# A nanobody against a SecDF P1 head subdomain protein

The binder covers a surface of strands and adjoining loops on a SecDF P1 head subdomain domain-containing protein from Rhodobacterales. Exposed hydrophobic side chains there lie among polar and acidic ones.

Target sequence: MTIRAALFTLLWSTTALANEAATVLFVSGPSRQLNFAQGDVLELHLSESGGQAEVFVRLGEPARDALADLTRLSVGQVIDIGFCDHIFTSPVVHASIDSGTFVITGTTVQRAEALRALWHGRTGCDELAPEIFELEAR

Starting nanobody: QVQLVESGGGLVQAGGSLRLSCVVSGSISGADLMGWYRQAPGKQRELVAAITRLGGTFYVDSVKGRFTISKDNAKKTVYLQMNSLKPEDTADYFCNLAILGGGALDVWGQGTQVTVSS

Backbone model:
């Protein structure tokens, strides 16, 4: 009976929808990883001074709640924050991040511009020069 | 430990102004982001304005042009100047300090009530 073939079709359709939303940022904890797509990030703004860059990030729902839950469960442990399979920072969590906002500091202008271009859909991870991930902020 | 103390809330008529202050006690070297949030009864706490270590400022659309965030590093104080207040600005206002570099930390103040009457 062909009813089981319909379940494969539903799985295919769900996979196709997931492929439409590329990951902009990831946050990886001890037991799970969160992937934030373009639509999860309501604001992403670059600030620069003296050769250093900052990236302000504001998450919408449900990403805001997901980050709060992950960080609450990770107090006293390390989380990784990054993009395109490269880690920006790996802080120890001292308290949950409930605000849905944070700033990535200590990065280069080139890396921050790449992240902004990724968020706008102007580039993909495969299109970025690997050298931007080897630079160090001054 | 880092503590945040808000002040400057109160009752004001629509069209009026208030200035909120948030004084930070303890060591704040490395504070990456400071911000003001508000929560109306029965609603989630929402961002109002934020200021970064490098001085970048961000505002939600509903307050752009009316509210100004600023800081005085010597006084360890963050301000929110609120002009042209509307009844929909009525809420508890909370200061937040966030650190990511060197450790992830998110600290909240106790809040200060702002009530805007018609």
């Amino acid at each position: 009976m062909t009813i089981r073939a319909a379940l494969f079709t539903l799985l295919w359709s769900t996979t196709a929808l997931a492929n439409e939303a590329a990951t902009v940022l990831f946050v990886s904890g001890p037991s799970r990883q969160l992937n934030f797509a373009q639509g999860d990030v309501l604001e992403l703004h670059l600030s620069e001074s003296g050769g250093q860059a900052e990236v302000f990030v504001r998450l919408g729902e449900p990403a805001r709640d997901a980050l709060a839950d992950l960080t609450r469960l990770s107090v006293g442990q390390v989380i990784d924050i990054g993009f395109c399979d490269h880690i920006f920072t790996s802080p120890v969590v001292h308290a949950s991040i409930d605000s849905g906002t944070f700033v990535i500091t200590g990065t280069t202008v080139q890396r921050a511009e790449a992240l902004r271009a990724l968020w706008h859909g102007r580039t993909g991870c495969d299109e970025l020069a690997p050298e931007i991930f080897e630079l160090e902020a001054r | 430990q880092v503590q945040l103390v808000e002040s400057g809330g109160g009752l004001v008529q629509a069209g009026g102004s208030l200035r909120l202050s948030c004084v930070v006690s303890g060591s704040i070297s490395g504070a990456d982001l400071m911000g003001w949030y508000r929560q109306a009864p029965g609603k989630q706490r929402e961002l109002v304005a934020a200021i970064t270590r490098l001085g970048g400022t961000f505002y939600v659309d509903s307050v752009k042009g009316r509210f100004t965030i600023s800081k005085d590093n010597a006084k360890k104080t963050v301000y929110l100047q609120m002009n042209s207040l509307k009844p929909e600005d009525t809420a508890d206002y909370f200061c937040n300090l966030a650190i990511l570099g060197g450790g992830a930390l998110d600290v909240w103040g106790q809040g200060t009530q702002v009530t805007v009457s018609s």

All structures and binding effects here are computed predictions, not measurements. Residues are numbered sequentially along each chain, not by an antibody scheme. Substitutions are always in the binder, and each mutant is compared with the baseline, the best design so far.

## Leu54→Pro/Leu100→Tyr

Leu54 in CDR2 lies against target Glu48, Ser49 and Glu54, with a backbone hydrogen bond to the last. Leu100 in CDR3 touches target Ile81, Thr89 and Pro91. The mutant comes out far behind in the prediction, with no reliable pose. Proline's missing amide hydrogen or tyrosine's bulk could be responsible.

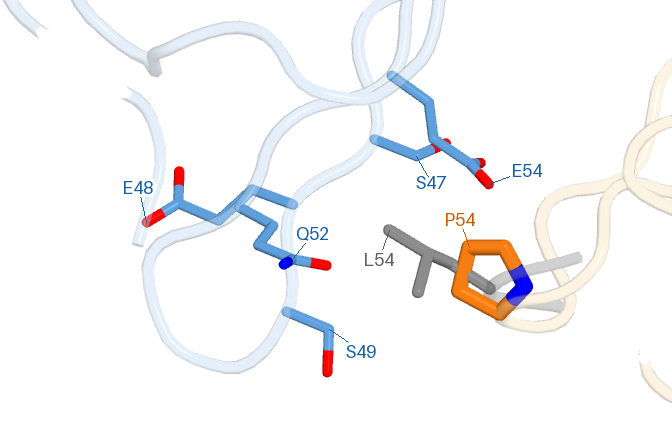
Leu54→Pro overlaid on the baseline pose near target Ser49 and Glu54, with the old side chain gray, the new one orange and target residues blue. Here and below, any dashes link polar atoms that lie close in one sampled model; the discussion ignores those that don't recur across predictions.

## Asp32→Glu/Thr52→Ile

Asp32 in CDR1 touches target Thr105, and Thr52 in CDR2 hydrogen-bonds to target Glu54. The pair is expected to hurt. Glu32 bonds to Thr105, while Ile52 meets target Ser47, Phe56 and Val103. Isoleucine cannot replace the hydroxyl's bond to Glu54, a loss that may outweigh the added packing.

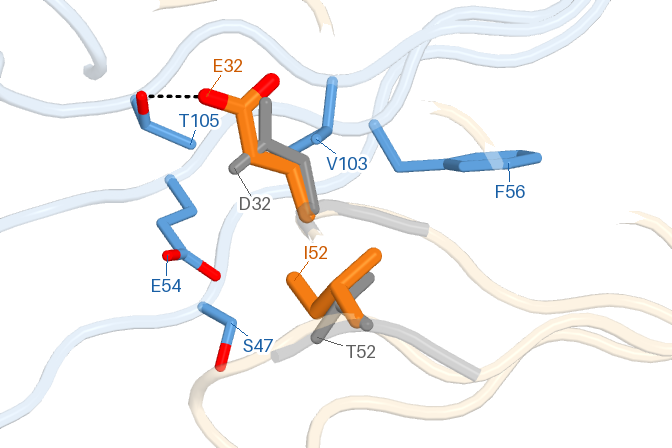
Asp32→Glu/Thr52→Ile with target Glu54, Phe56, Val103 and Thr105.

## Asp32→Ser/Leu33→Met

Asp32 rests on target Thr105, while neighboring Leu33 sits against target Phe56, Thr101, Phe102 and Val103. Predicted affinity decreases sharply, and no dependable pose emerges. Flexible methionine may fit this largely hydrophobic patch less well, though serine could share the blame.

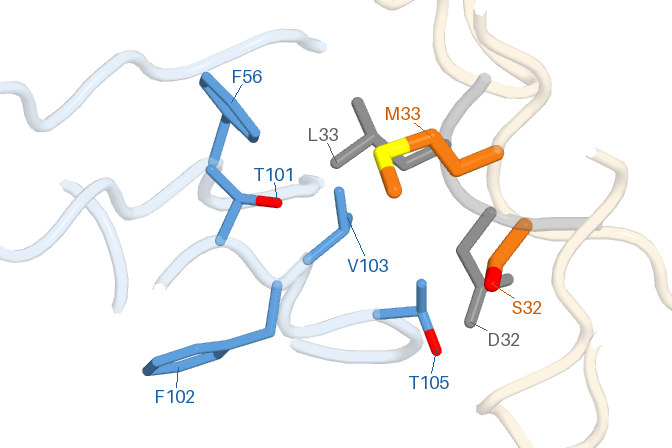
Asp32→Ser/Leu33→Met with target Phe56, Phe102, Val103 and Thr105.

## Leu33→Phe/Ala104→Gly

Leu33 occupies that same patch. Ala104 in CDR3 touches target Pro91, Val93 and Ile97, and pairs its backbone with target Val92 and His94. The modelled interface deteriorates badly. The binder shifts, Phe33 retains only Phe56, and Gly104 merely grazes target Ala95. An oversized ring or a loosened loop could each dislodge it.

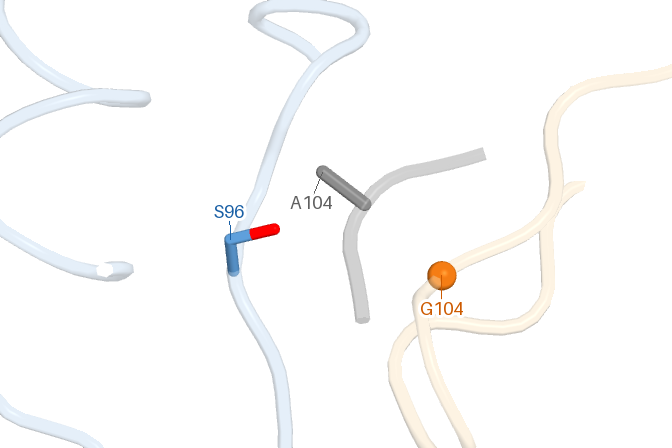
Ala104→Gly near target Ser96, with the old binder overlaid on the new pose.

## Tyr59→Trp

Tyr59 in CDR2 has no lasting contact with the target. The mutant ranks lower. Tryptophan makes no steady contact either, so the interface does not explain the result.

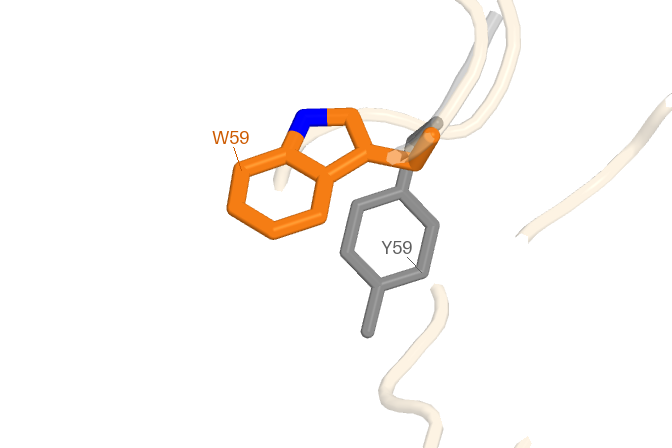
Tyr59→Trp, with no target residue close enough to draw.

## Gly103→Glu

Gly103 in CDR3 only brushes target Pro91, Val92 and His94. Predicted affinity is essentially unchanged, and the baseline stays. Glu103 leans on His94 and binder Gly101 gains a backbone bond to target Thr89, but binder Leu100 trades Thr89 for target Phe102. Gains and losses may cancel.

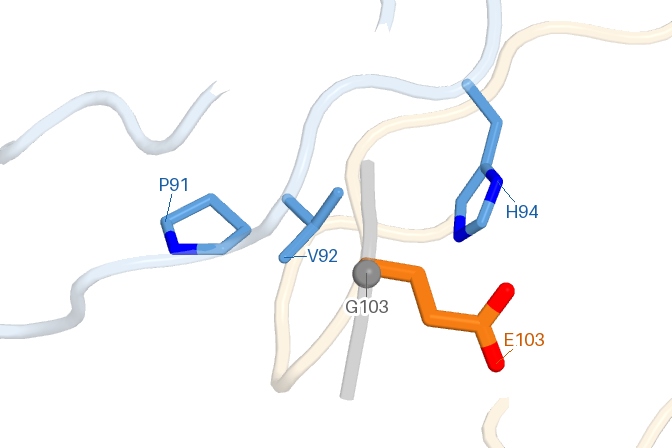
Gly103→Glu with target Pro91, Val92 and His94.

## Leu54→Arg

Leu54 covers target Glu48, Ser49 and Glu54. Arginine is expected to hurt. It forms a salt bridge with Glu54 and a hydrogen bond to target Gln52, but loses the Glu48 contact and the backbone bond. An exposed ion pair competes with water and may not repay those losses.

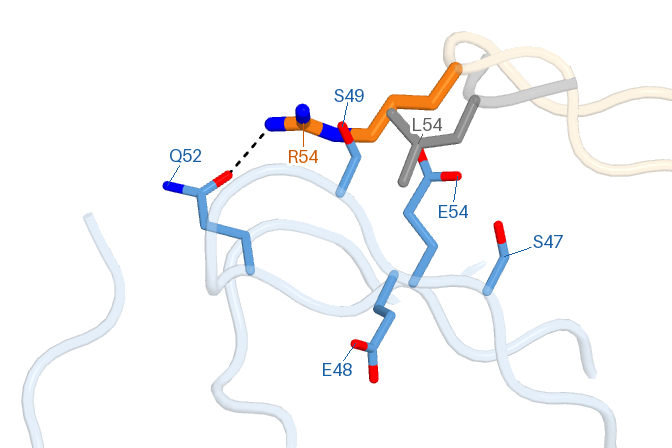
Leu54→Arg with target Glu48, Ser49, Gln52 and Glu54.

## Asp106→Glu

Asp106 in CDR3 touches target Ile97 and hydrogen-bonds to target Ser99 and the backbone of Asp98 and Ser99. The modelled interface improves greatly, making this mutant the baseline. Glu106 keeps those bonds and adds packing against Ser99. The extra methylene probably seats the carboxylate better, despite the nearby negative charge of Asp98.

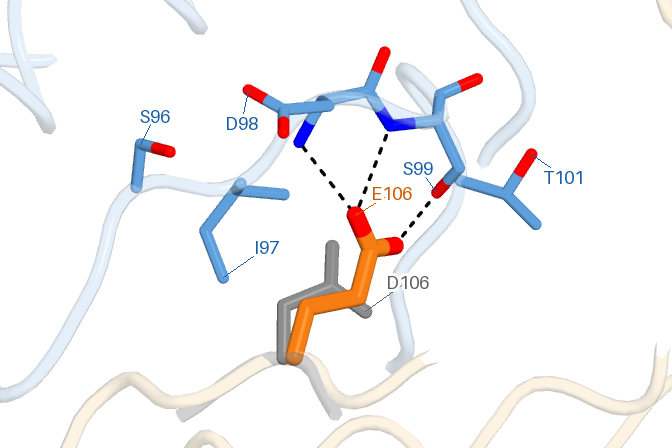
Asp106→Glu with target Ile97, Asp98 and Ser99.

## Leu54→Ile/Leu105→Ile

Leu54 touches target Glu48, Ser49 and Glu54, and Leu105 in CDR3 touches target His94. The mutant falls behind in the prediction. Both isoleucines keep these partners, and Ile54 even adds target Ser47, so contacts offer no explanation. Branching nearer the backbone may strain either loop.

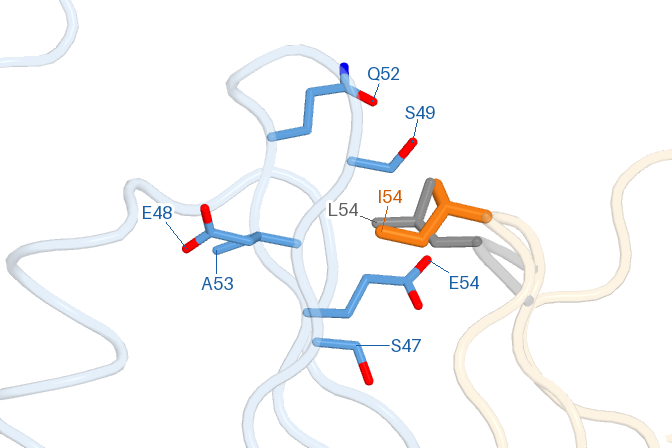
Leu54→Ile with target Ser47, Glu48, Ser49 and Glu54.

## Leu54→Phe/Gly56→Ala

Leu54 has the same three partners, while Gly56 in CDR2 skims target Ser47. Predicted affinity increases, and both substitutions join the baseline. Phe54 extends over target Ser47, Gln52 and Ala53 as well, and binder Arg53 gains a backbone bond to target Glu54. The broad ring plausibly suits these strands, although Ala56, still hardly in contact, could help by stiffening the loop.

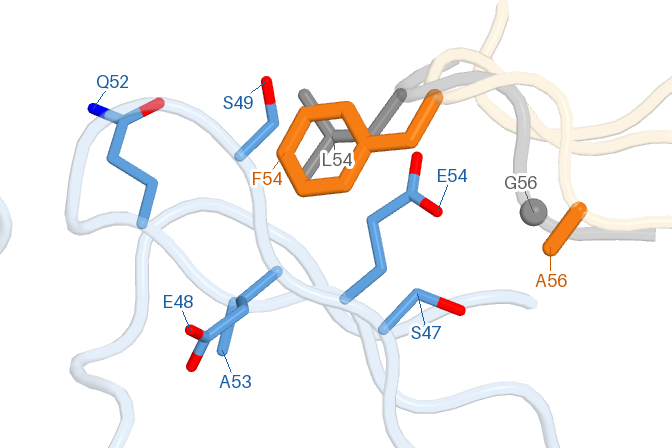
Leu54→Phe/Gly56→Ala with target Ser47, Gln52, Ala53 and Glu54.

## Phe54→Leu/Leu100→Phe

Phe54 spans target residues 47–49 and 52–54, and Leu100 now touches target Ile81 and Ile104. This mutant ranks about level and is not kept. Leu54 covers less surface, while Phe100 moves to target Phe102 and Val103. One change may offset the other, or neither may matter much.

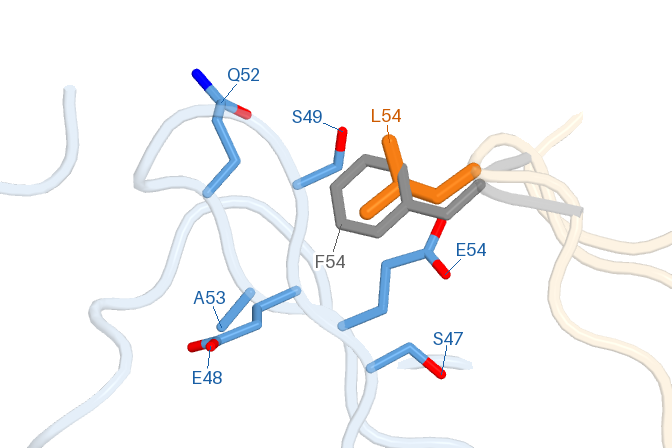
Phe54→Leu with target Ser47, Gln52, Ala53 and Glu54.

## Gly101→Asn/Glu106→Asn

Gly101 in CDR3 barely reaches target Thr105, whereas Glu106 bonds to target Asp98 and Ser99. Predicted affinity holds steady, so the baseline stands. Asn106 nearly lets go of that loop, but Asn101 hydrogen-bonds to Thr105 and its backbone, perhaps compensating.

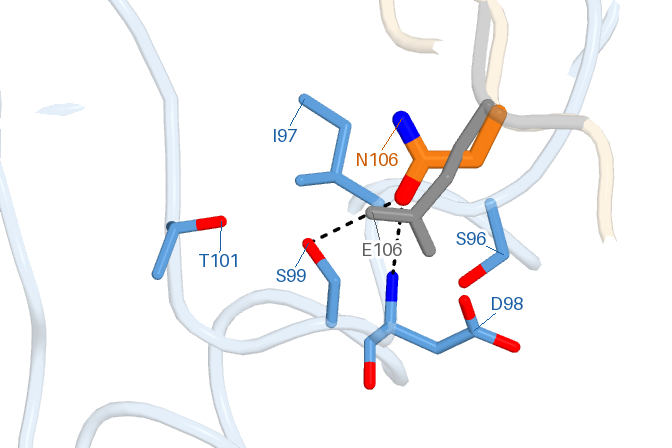
Glu106→Asn with target Ile97, Asp98 and Ser99.

## Ala98→Val/Gly103→Glu

Ala98 in CDR3 has no stable target contact, and Gly103 grazes target Pro91, Val92 and His94. The pair comes out ahead in the prediction and is carried forward. Val98 reaches target Phe102, Glu103 hydrogen-bonds to His94, and binder Gly101 and Gly102 gain backbone bonds to target Thr89 and Val92. Glu103 alone was neutral on an earlier baseline, which suggests a role for valine's hydrophobic contact without isolating it.

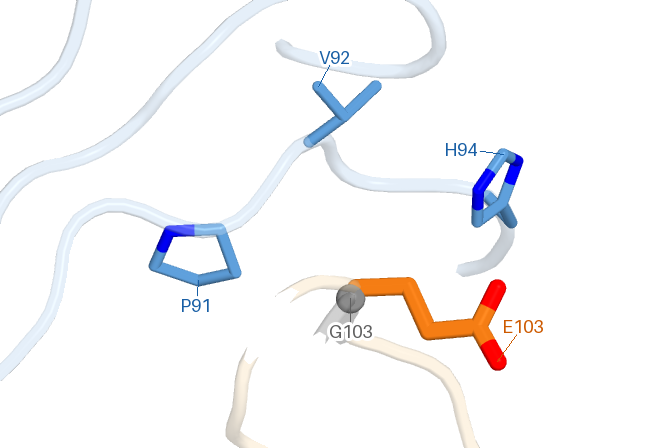
Gly103→Glu with target Pro91, Val92 and His94.

## Leu33→His

Leu33 nestles against target Phe56, Thr101, Phe102 and Val103. With histidine, the modelled interface deteriorates. His33 hydrogen-bonds to Thr101 but loses Phe56, and binder Val98 loses Phe102. As with methionine and phenylalanine, the likely problem is a poorer match to leucine's compact, nonpolar shape.

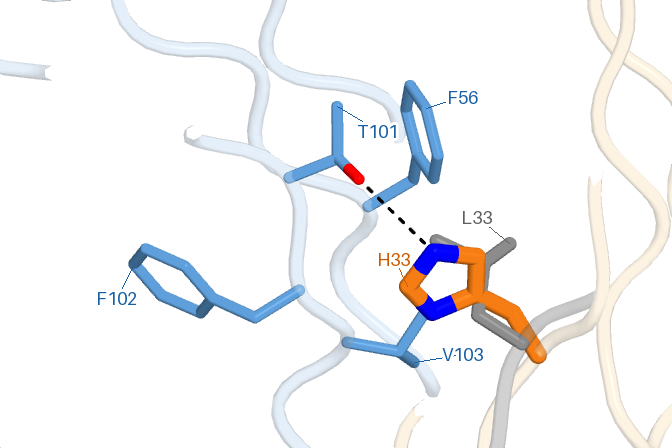
Leu33→His with target Phe56, Thr101, Phe102 and Val103.

## Thr52→His/Leu105→Ile

Thr52 bonds to target Glu54 and touches target Val103, while Leu105 rests on target His94. The mutant ranks far lower. Both positions keep their partners and His52 adds target Phe56, but binder Arg53 loses its backbone bond and Phe54 loses target Gln52 and Ala53. The larger histidine may displace CDR2, though Ile105 also appeared in an earlier lower-ranked pair.

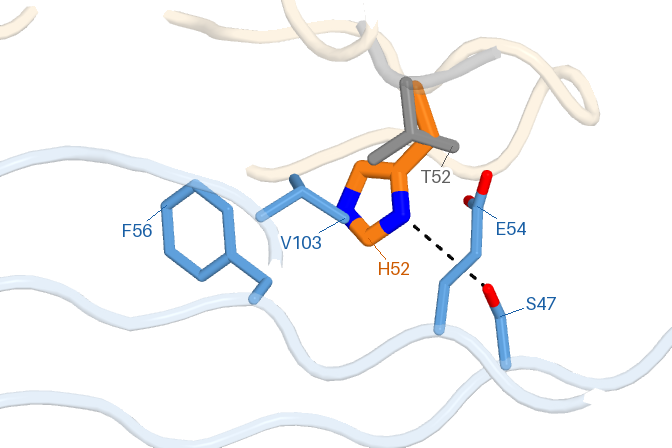
Thr52→His with target Ser47, Glu54, Phe56 and Val103.

## Ile99→Tyr

Ile99 in CDR3 makes only glancing contact with target Ile97. Tyrosine is expected to make little difference and is not adopted. It stays just as peripheral, which probably explains the tolerance.

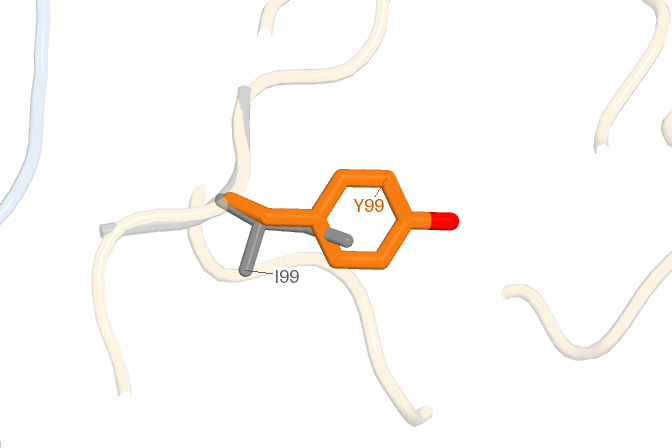
Ile99→Tyr, with no target residue near enough to draw.

## Arg53→Asn

Arg53 in CDR2 bonds to target Glu54 through a backbone hydrogen bond. The prediction hardly moves, and arginine stays. Asn53 preserves the bond, which appears not to depend on the side chain.

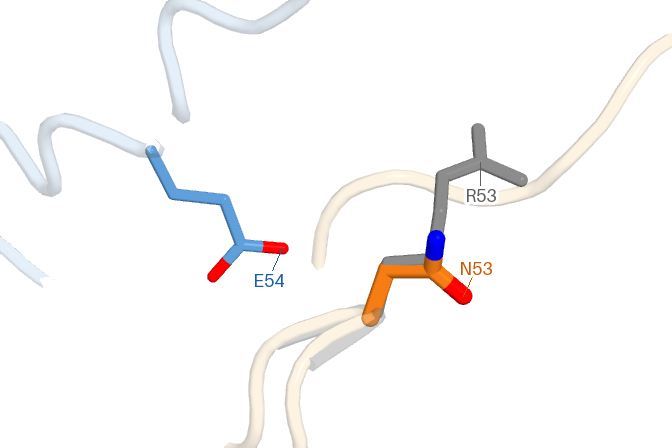
Arg53→Asn with target Glu54.

## The resulting design

The best design carries Leu54→Phe/Gly56→Ala/Ala98→Val/Gly103→Glu/Asp106→Glu. It ranks far above the starting nanobody and has a confidently predicted interface.

Final sequence: QVQLVESGGGLVQAGGSLRLSCVVSGSISGADLMGWYRQAPGKQRELVAAITRFGATFYVDSVKGRFTISKDNAKKTVYLQMNSLKPEDTADYFCNLVILGGEALEVWGQGTQVTVSS

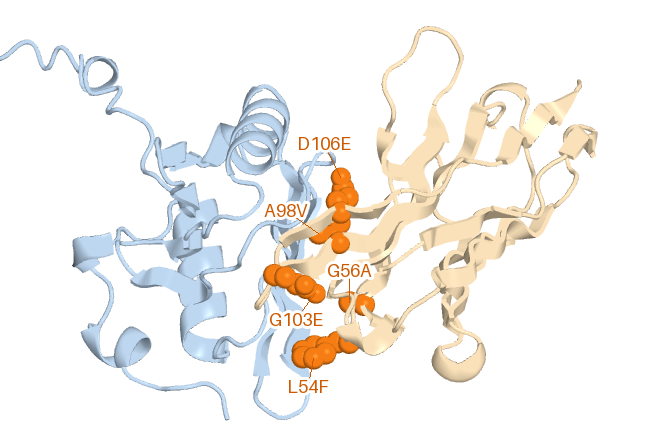
The final complex, target pale blue and binder pale orange, with substituted side chains as orange spheres.

## What this target wants

The predictions favor compact hydrophobic side chains on the patch around target Phe56, Phe102 and Val103: leucine at binder position 33 and probably valine at 98. Beside target Glu54, they favor small, hydrogen-bonding threonine at 52 and an uncharged side chain at 54, with phenylalanine and Ala56 in the best combination.

Along the target loop from Pro91 to Ser99, the favored CDR3 pairs its backbone through Gly102 and Ala104, while Glu103 and Leu105 meet target His94. Glutamate at 106, reaching target Asp98 and Ser99, gives the clearest single predicted gain. Binder positions 53 and 99 appear tolerant.

The predictions argue against His33, Arg54 and Trp59. More tentatively, since these came only in pairs, they discourage Met or Phe at 33, Ile or His at 52, Pro or Ile at 54, Gly104 and Ile105. A new hydrogen bond or salt bridge seems a poor trade when it costs existing packing.